# Editing a nanobody against a GH3 domain-containing protein-like target

The target is the GH3 domain-containing protein-like sequence from Diadema antillarum, possibly a single domain of it.

Target sequence: MLSVLFRTGQMLNLRFEKLDQTVVLESVRAAVNRWPGRCMLEFAVAESTILTKDCPVVEPDELAPYYLFFIELQEAGKSLSDTEKQAIDEELRLRNSDYERLRREVSISHPRVFVVRPGTFDVLKDYLLENTGATANQYKVPRKLRTYVMVDTLLKGMV

Starting nanobody: QVQLQESGGGLVQAGSSLRLACAATGSTSDINVMGWYRQAPGKQRGMVAIISKLGSIKYADSVKGRFTISRDNAKNTVYLQMNSLKPEDTATYYCHALRPFGYPTSRDDLAYWGQGTQVTVSS

Here is the predicted structure of the unmutated complex.
């Protein structure tokens, strides 16, 4: 019945497409493989529904929800082109038919992809260690960003 | 305003060790991540090692197991211990501090950089 307990808290869901962590990880890895010369250090994903109106990347005219992907690349100072960023959406659409349908219907907007400077996820780690009871030895990068503070931390590291 | 001052570069033979140091002065209270980048002729500047205030560390794959980054928060100083040096490590090494300001609409530089110190490893 509840066979995916460790996945329930990490599942991404805007309109019942239910992107599990395996689909997300495989999609991101496949997209990165399409970017020759780029080395991914870390990534995380947020649902646009957690953004506040004061967030600088909020688009007031966008009515559909979307995912925000944060990708830390080793090659500092170089972002991805719009065409390179589209790889994330393409790989998700290949791996989840509900996501593909919702994108085609414009019920979910395209993901927004943000490249962040090396060290940006280390700033997030320091914040989480200071504000939770976790130790450095037990820390794992959250693949789903659940709070606006976590998103804000990564946005401040954008390239 | 932050100033980064590097020391410890030089010419060494393959297999040798060097230790780089970088001291940050000025408005350092908001600096979290510091580290080292390097640039060889004809190549892009790339991350070597970075360390946060609480000791979160990342290394480039090419230096893992050979280089060790450390930090003295009281002195605002970061160190890079470089062991088992190879000719491929030859580069200008730059101290780096991640600039902790603003959202992407800012036109300011994203990091503070030192002037660089040359490391040359002969075969």
């Amino acid at each position: 019945m509840l066979s995916v307990l460790f996945r329930t808290g990490q599942m991404l869901n805007l309109r019942f497409e239910k992107l599990d962590q395996t689909v997300v990880l495989e999609s991101v890895r496949a997209a990165v493989n399409r970017w020759p010369g780029r080395c991914m250090l870390e990534f995380a994903v947020a649902e646009s529904t957690i953004l506040t109106k004061d967030c600088p990347v909020v688009e007031p005219d966008e009515l559909a929800p979307y995912y925000l992907f944060f990708i830390e690349l080793q090659e500092a100072g170089k972002s991805l082109s719009d065409t390179e960023k589209q790889a994330i959406d393409e790989e998700l659409r290949l791996r989840n038919s509900d996501y593909e349908r919702l994108r085609r219907e414009v019920s979910i907007s395209h993901p927004r992809v943000f490249v962040v400077r090396p060290g940006t996820f280390d700033v997030l780690k320091d914040y989480l260690l200071e504000n939770t009871g976790a130790t450095a030895n037990q820390y794992k990068v959250p693949r789903k960003l659940r709070t606006y503070v976590m998103v804000d931390t990564l946005l401040k590291g954008m390239v | 305003q932050v100033q980064l001052q590097e020391s410890g570069g030089g010419l060494v033979q393959a297999g040798s060790s060097l230790r780089l140091a970088c001291a940050a002065t000025g408005s350092t209270s908001d600096i979290n991540v510091m580290g080292w980048y390097r640039q060889a002729p004809g190549k892009q500047r790339g991350m070597v090692a970075i360390i946060s205030k609480l000791g979160s560390i990342k290394y480039a794959d090419s230096v893992k197991g050979r280089f060790t980054i450390s930090r003295d928060n009281a002195k605002n100083t970061v160190y890079l211990q470089m062991n088992s040096l190879k000719p491929e490590d030859t580069a200008t090494y730059y101290c780096h501090a991640l600039r902790p300001f603003g959202y992407p609409t800012s036109r300011d530089d994203l990091a503070y950089w030192g002037q660089g110190t040359q490391v040359t490893v002969s075969s």

All structures and binding outcomes here are computer predictions, not measurements.

## I50A+Y103N

Problem: In what direction, if any, would I50A+Y103N move binding relative to the starting nanobody, the initial baseline?

Solution: Sharply downward, by prediction. In the baseline, Ile50 in CDR2 rests on target Pro118. Tyr103 in CDR3 lies against target Pro56, Leu155 and Lys156 and hydrogen-bonds to Asp152. Both replacements are smaller and probably sacrifice packing, though the design has no reliable bound model to confirm this. Neither is kept.

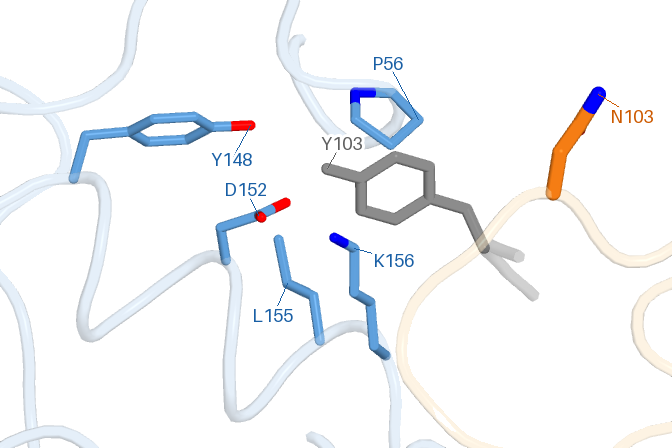
Y103N overlaid on the baseline pose, with the old side chain gray, the new one orange, and target Pro56, Asp152, Leu155 and Lys156 blue. Each close-up shows one of several predicted models, with close polar atoms joined by dashes; the text counts only contacts that most of the models share.

## S56D+I57L

Problem: What is the expected binding outcome of S56D+I57L?

Solution: Probably much diminished binding, so the baseline stands. Ser56 in CDR2 hydrogen-bonds to target Asp122 and touches Lys125, while the binder's Ile57 only grazes Asp122. The new contacts are uncertain, but an aspartate at position 56 would plausibly repel the target's carboxylate.

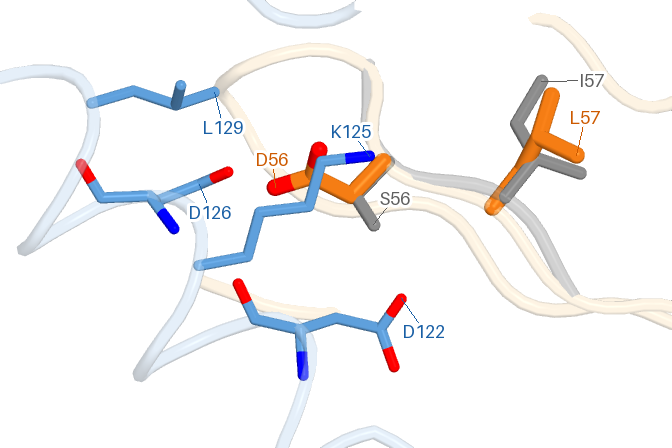
S56D+I57L overlaid on the baseline pose, near target Asp122, Lys125 and Asp126.

## N32R+S52G

Problem: How does N32R+S52G change affinity for the target?

Solution: It probably lowers it greatly, and both edits are dropped. Asn32 in CDR1 and Ser52 in CDR2 each hydrogen-bond to target Asp126, and Asn32 also touches target Val123. No dependable complex emerges. Glycine has no hydroxyl to offer, and arginine may be too long here despite its complementary charge.

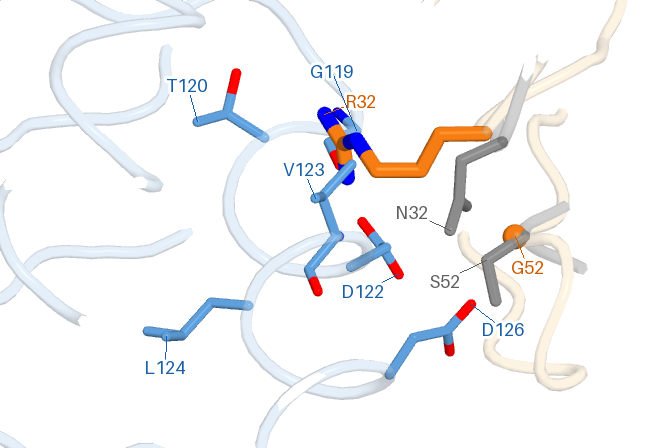
N32R+S52G overlaid on the baseline pose, near target Val123 and Asp126.

## V33H+L110E

Problem: What is the verdict on V33H+L110E: a help, a hindrance, or neither for binding?

Solution: A major predicted hindrance, so neither edit stays. Val33 in CDR1 sits against target Gly119, and Leu110 in CDR3 against target Arg117. Glutamate might seem a natural partner for that arginine, but the design cannot be placed reliably. Making two nonpolar contact residues polar may cost more than charge pairing returns.

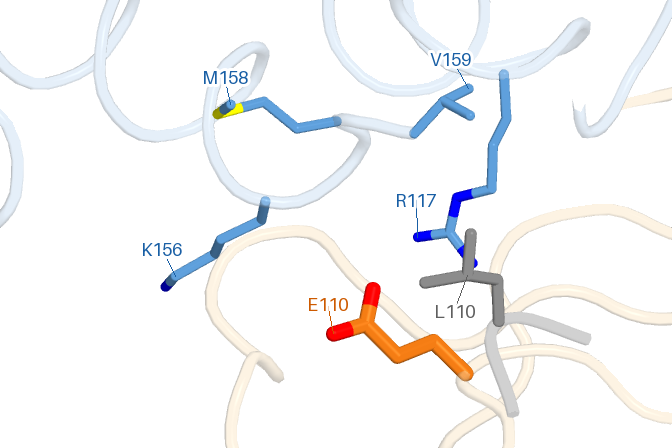
L110E overlaid on the baseline pose, near target Arg117 and Met158.

## V33Y+K58Y

Problem: Does the V33Y+K58Y design show enhanced affinity over the baseline?

Solution: No, predicted affinity is greatly diminished, and the baseline holds. Lys58 in CDR2 forms salt bridges with target Glu72 and Asp122 and leans on Leu41. Tyrosine cannot supply that charge, and a ring replacing the binder's Val33 may crowd target Gly119. With the binding geometry unresolved, either edit could be responsible.

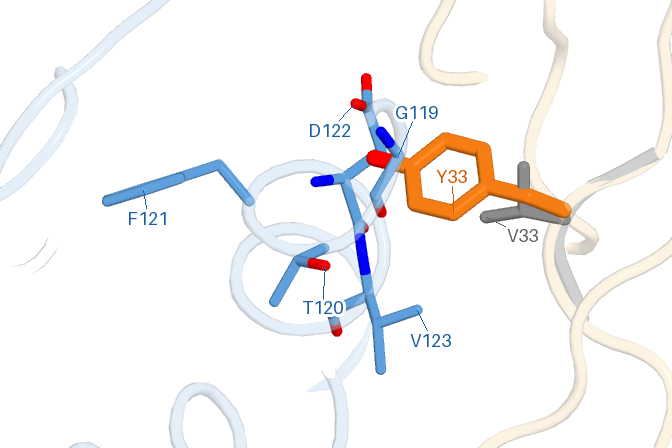
V33Y overlaid on the baseline pose, near target Gly119, Asp122 and Val123.

## V33S+L98V

Problem: In what direction, if any, would V33S+L98V move binding?

Solution: Steeply downward in the prediction, so the pair is discarded. The binder's Val33 covers target Gly119, while Leu98 in CDR3 skims target Arg117 through Thr120 and Val123. The new interface is undetermined, but shrinking both side chains may leave this shared patch poorly filled.

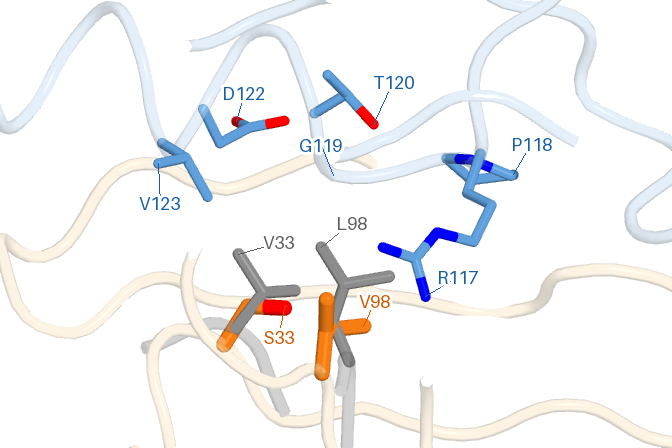
V33S+L98V overlaid on the baseline pose, near target Arg117, Gly119 and Val123.

## K53V+S56R

Problem: What binding outcome is expected from K53V+S56R?

Solution: Probably far weaker binding, which leaves the baseline unchanged. Lys53 in CDR2 hydrogen-bonds to target Asp126 through its backbone, as valine could in principle. Arginine, however, may not fit where the binder's small Ser56 meets target Asp122 and Lys125. There is no trustworthy structure to test that idea.

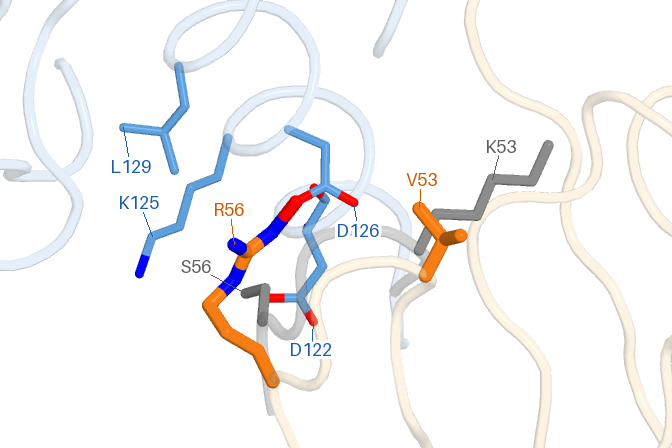
K53V+S56R with target Asp122, Lys125 and Asp126.

## L54D+R99Q

Problem: How does L54D+R99Q change affinity?

Solution: It probably lowers it substantially, and neither edit is retained. Leu54 in CDR2 lies across target Asp126 and Glu130, with a backbone hydrogen bond to Asp126. Arg99 in CDR3 has no lasting target contact. The design's placement is uncertain, but putting aspartate beside these acids is a likely liability.

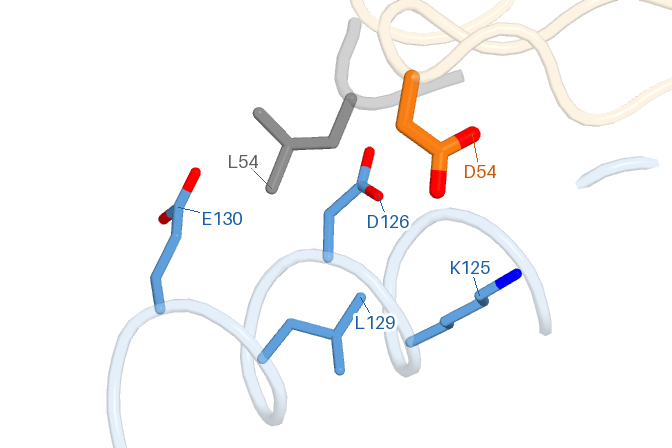
L54D with target Asp126, Leu129 and Glu130.

## L54R+G102R

Problem: Is L54R+G102R a help, a hindrance, or neither?

Solution: A severe hindrance, as modelled, so it is set aside. Offering positive charge to target Asp126 and Glu130 yields no convincing complex either, suggesting that the shape of the binder's Leu54 matters. Gly102 in CDR3 brushes target Lys156, so arginine there could also add repulsion or distort the loop.

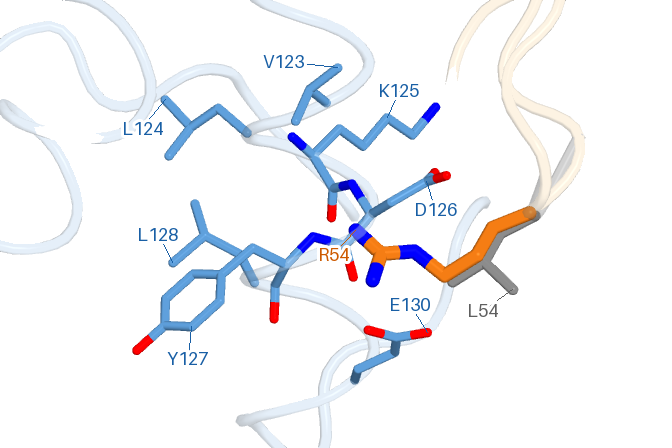
L54R overlaid on the baseline pose, near target Asp126 and Glu130.

## K53R+L98G

Problem: Does K53R+L98G give enhanced affinity over the baseline?

Solution: No, computed affinity falls a long way, and the baseline remains. K53R preserves the charge of a residue that meets target Asp126 through its backbone. L98G is more drastic, removing a side chain near target Arg117 and Gly119 and perhaps loosening CDR3. The new contacts are unknown, and the two effects cannot be separated.

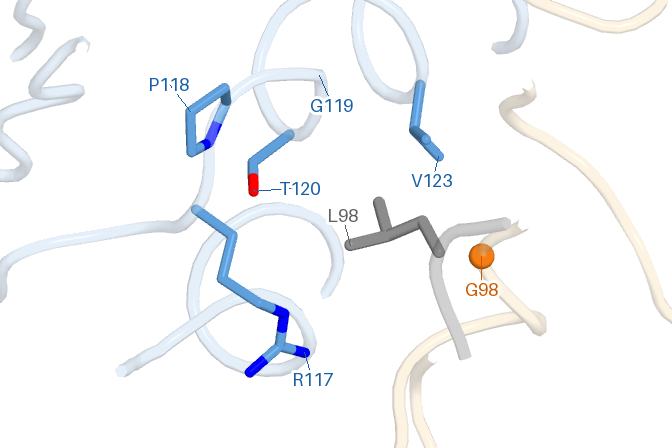
L98G with target Arg117, Gly119 and Val123.

## S52G+P104Q

Problem: Which way, if at all, would S52G+P104Q move binding?

Solution: Far downward, by prediction, so both edits are left behind. The binder loses the Ser52 hydroxyl that bonds to target Asp126 and the Pro104 ring that rests on target Met158. No clear binding mode remains. Both designs containing S52G fare badly, which points toward the serine without isolating it.

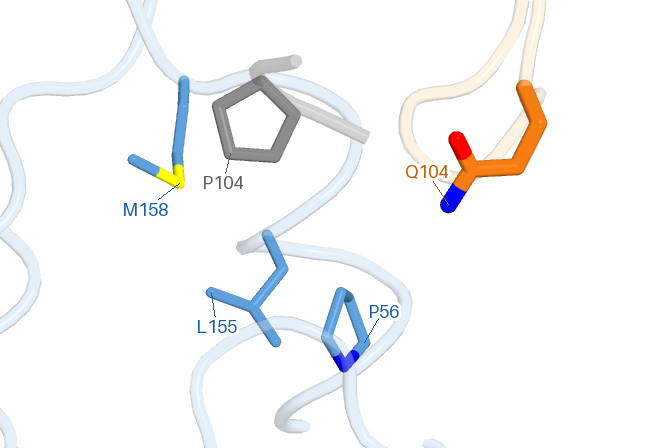
P104Q overlaid on the baseline pose, near target Pro56, Leu155 and Met158.

## V33L+S56R

Problem: What is the expected binding outcome of V33L+S56R?

Solution: Probably a large loss of binding, and the baseline carries on. Both edits enlarge binder residues that already touch the target, Val33 at target Gly119 and Ser56 at target Asp122 and Lys125. A poor fit at these sites is plausible, although the design cannot be positioned with confidence.

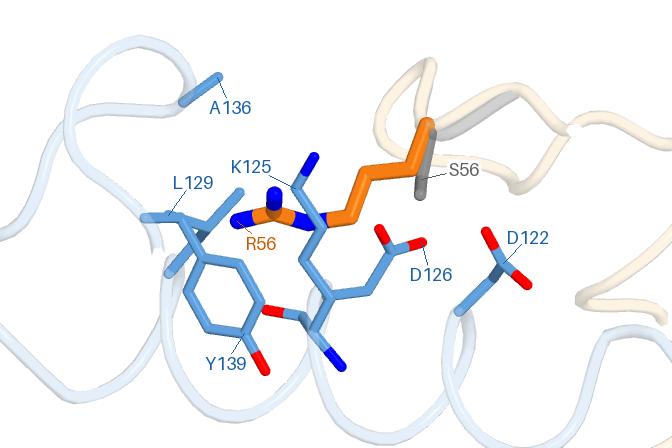
S56R overlaid on the baseline pose, near target Asp122, Lys125 and Leu129.

## R99M+T105Y

Problem: How does R99M+T105Y change affinity for the target?

Solution: It probably raises it, and this design becomes the baseline. In CDR3, neither Arg99 nor Met99 holds a steady target contact, nor does Thr105. Tyr105, however, lies against target Pro56, Leu155 and Lys156 and hydrogen-bonds to Asp152. The binder's Tyr103 gives up target Leu155, while its Trp113 gains target Ala76. The new ring may help, but so may an indirect effect of Met99 on the loop.

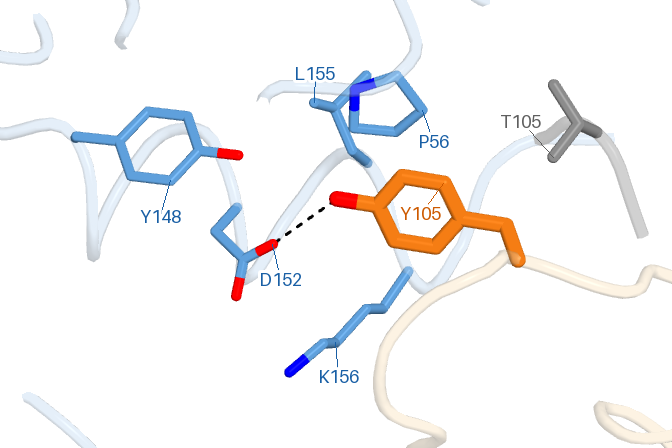
T105Y near target Pro56, Asp152, Leu155 and Lys156, with the earlier binder overlaid on the new pose.

## I50Y+A111Q

Problem: What is the verdict on I50Y+A111Q: help, hindrance, or neither?

Solution: A predicted hindrance, so the R99M+T105Y baseline stays. There, the binder's Ile50 touches target Gly119 and Asp122. Tyr50 keeps both, adds target Pro118, and hydrogen-bonds to Glu72 and Asp122. In CDR3, Gln111 presses on target Arg117, which alanine only grazes, and Phe101 gains target Val123, Lys156 and Gly157.

These gains do not explain the decline. The cost may lie elsewhere: the binder's Lys53 loses its backbone bond to target Asp126, and its Arg107 leaves target Val159.

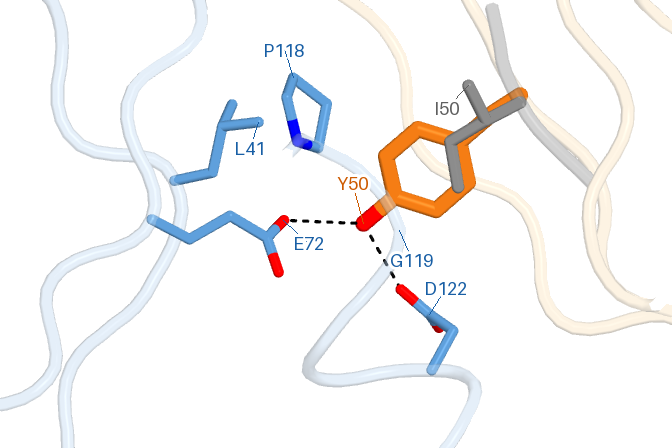
I50Y with target Glu72, Pro118, Gly119 and Asp122.

## S56A+G102P

Problem: Does the S56A+G102P design show enhanced affinity over the baseline?

Solution: No, expected affinity is much diminished, and the edits are dropped. Alanine cannot make the hydrogen bond from the binder's Ser56 to target Asp122. Proline restricts the CDR3 backbone where Gly102 passes target Lys156. Either could explain why no well-defined complex appears.

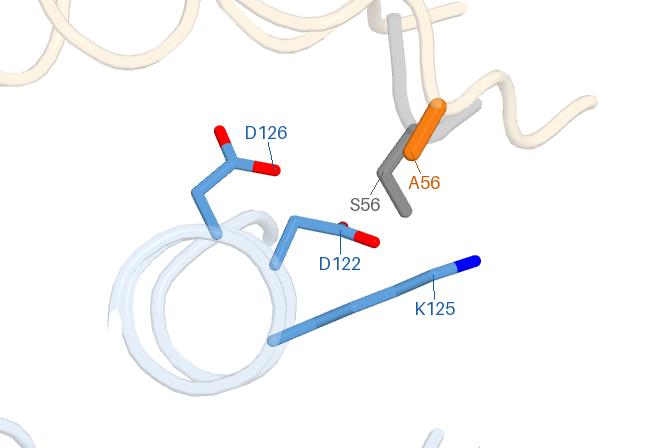
S56A with target Asp122, Lys125 and Asp126.

## F101K+Y105G

Problem: In what direction, if any, would F101K+Y105G move binding?

Solution: Strongly upward, by prediction, making this the new baseline. The binder's Lys101, like Phe101 before it, only brushes target Lys156. Gly105 surrenders the tyrosine's contacts with target Pro56, Asp152, Leu155 and Lys156. Meanwhile, the binder's Pro100 settles against target Val123 and Lys156, its Tyr103 gains packing with target Asp152, and its Arg107 loses target Val159.

Tyr105 is therefore dispensable in this setting. Glycine may let CDR3 seat better, and lysine may suit a largely exposed position, but neither edit is tested alone.

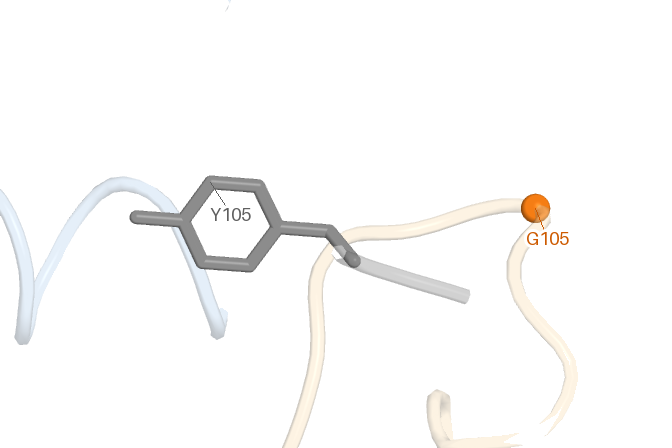
Y105G with the earlier binder overlaid on the new pose and no target residue near enough to draw.

## V33N+L98Q

Problem: What binding outcome is expected from V33N+L98Q?

Solution: Probably greatly diminished binding, so the baseline is kept. In it, the binder's Val33 meets target Gly119 and its Leu98 rests against target Arg117. The new contacts cannot be assigned, but polar amides may be costly to bury in place of these nonpolar side chains.

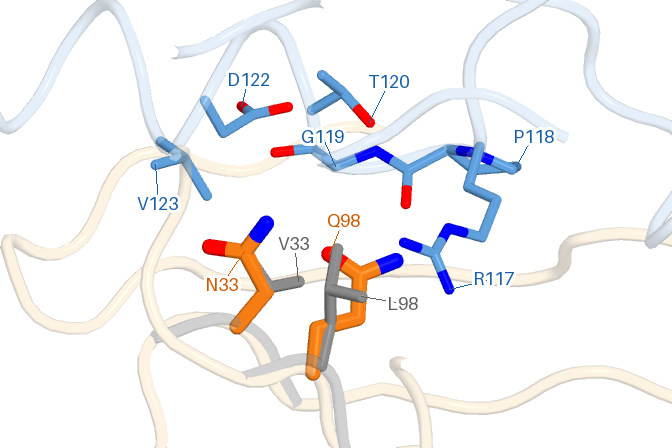
V33N+L98Q overlaid on the baseline pose, near target Arg117, Gly119 and Val123.

## R99M+F101K+T105G and what the target wants

The best design carries R99M+F101K+T105G relative to the starting nanobody and is predicted to bind far better.

Final sequence: QVQLQESGGGLVQAGSSLRLACAATGSTSDINVMGWYRQAPGKQRGMVAIISKLGSIKYADSVKGRFTISRDNAKNTVYLQMNSLKPEDTATYYCHALMPKGYPGSRDDLAYWGQGTQVTVSS

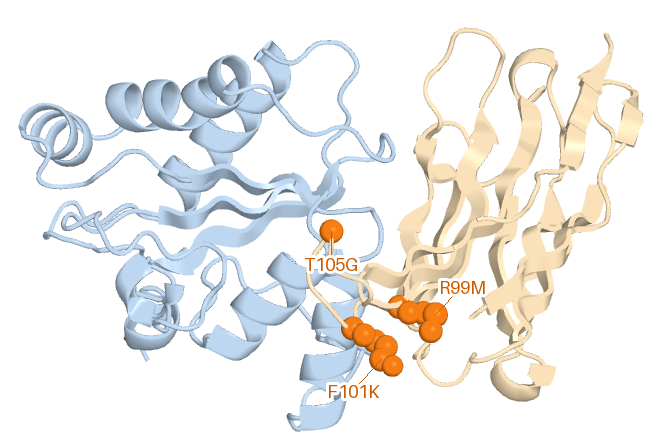
The whole final complex, with the target pale blue, the binder pale orange, and side chains that differ from the start as orange spheres.

The predictions favor keeping CDR2 matched to the target's acidic helix. That means small hydroxyl side chains at Ser52 and Ser56 for target Asp126 and Asp122, and a positive Lys58 for target Glu72 and Asp122. The backbones of Lys53 and Leu54 bond to target Asp126, with the leucine side chain reaching target Glu130.

They also favor nonpolar Val33 and Leu98 against target Gly119 and Arg117, and an aromatic Tyr103 that spans target Pro56, Leu155 and Lys156 while bonding to Asp152. In the final model, the binder's Asn32 and Pro100 meet target Val123, its Pro104 meets target Lys156 and Met158, and its Asp109 pairs with target Arg117. Framework residues Tyr37, Gln44, Arg45 and Met47, never edited, hold the target loop from Gln74 to Lys78.

The predictions discourage resizing binder positions 33, 50 and 56, charging 54 or 56, shortening Leu98 or making it polar, and replacing Gly102, though all this evidence comes from paired edits. The predicted gains come from CDR3 positions 99, 101 and 105, which end with little or no target contact and probably act by helping their neighbors fit.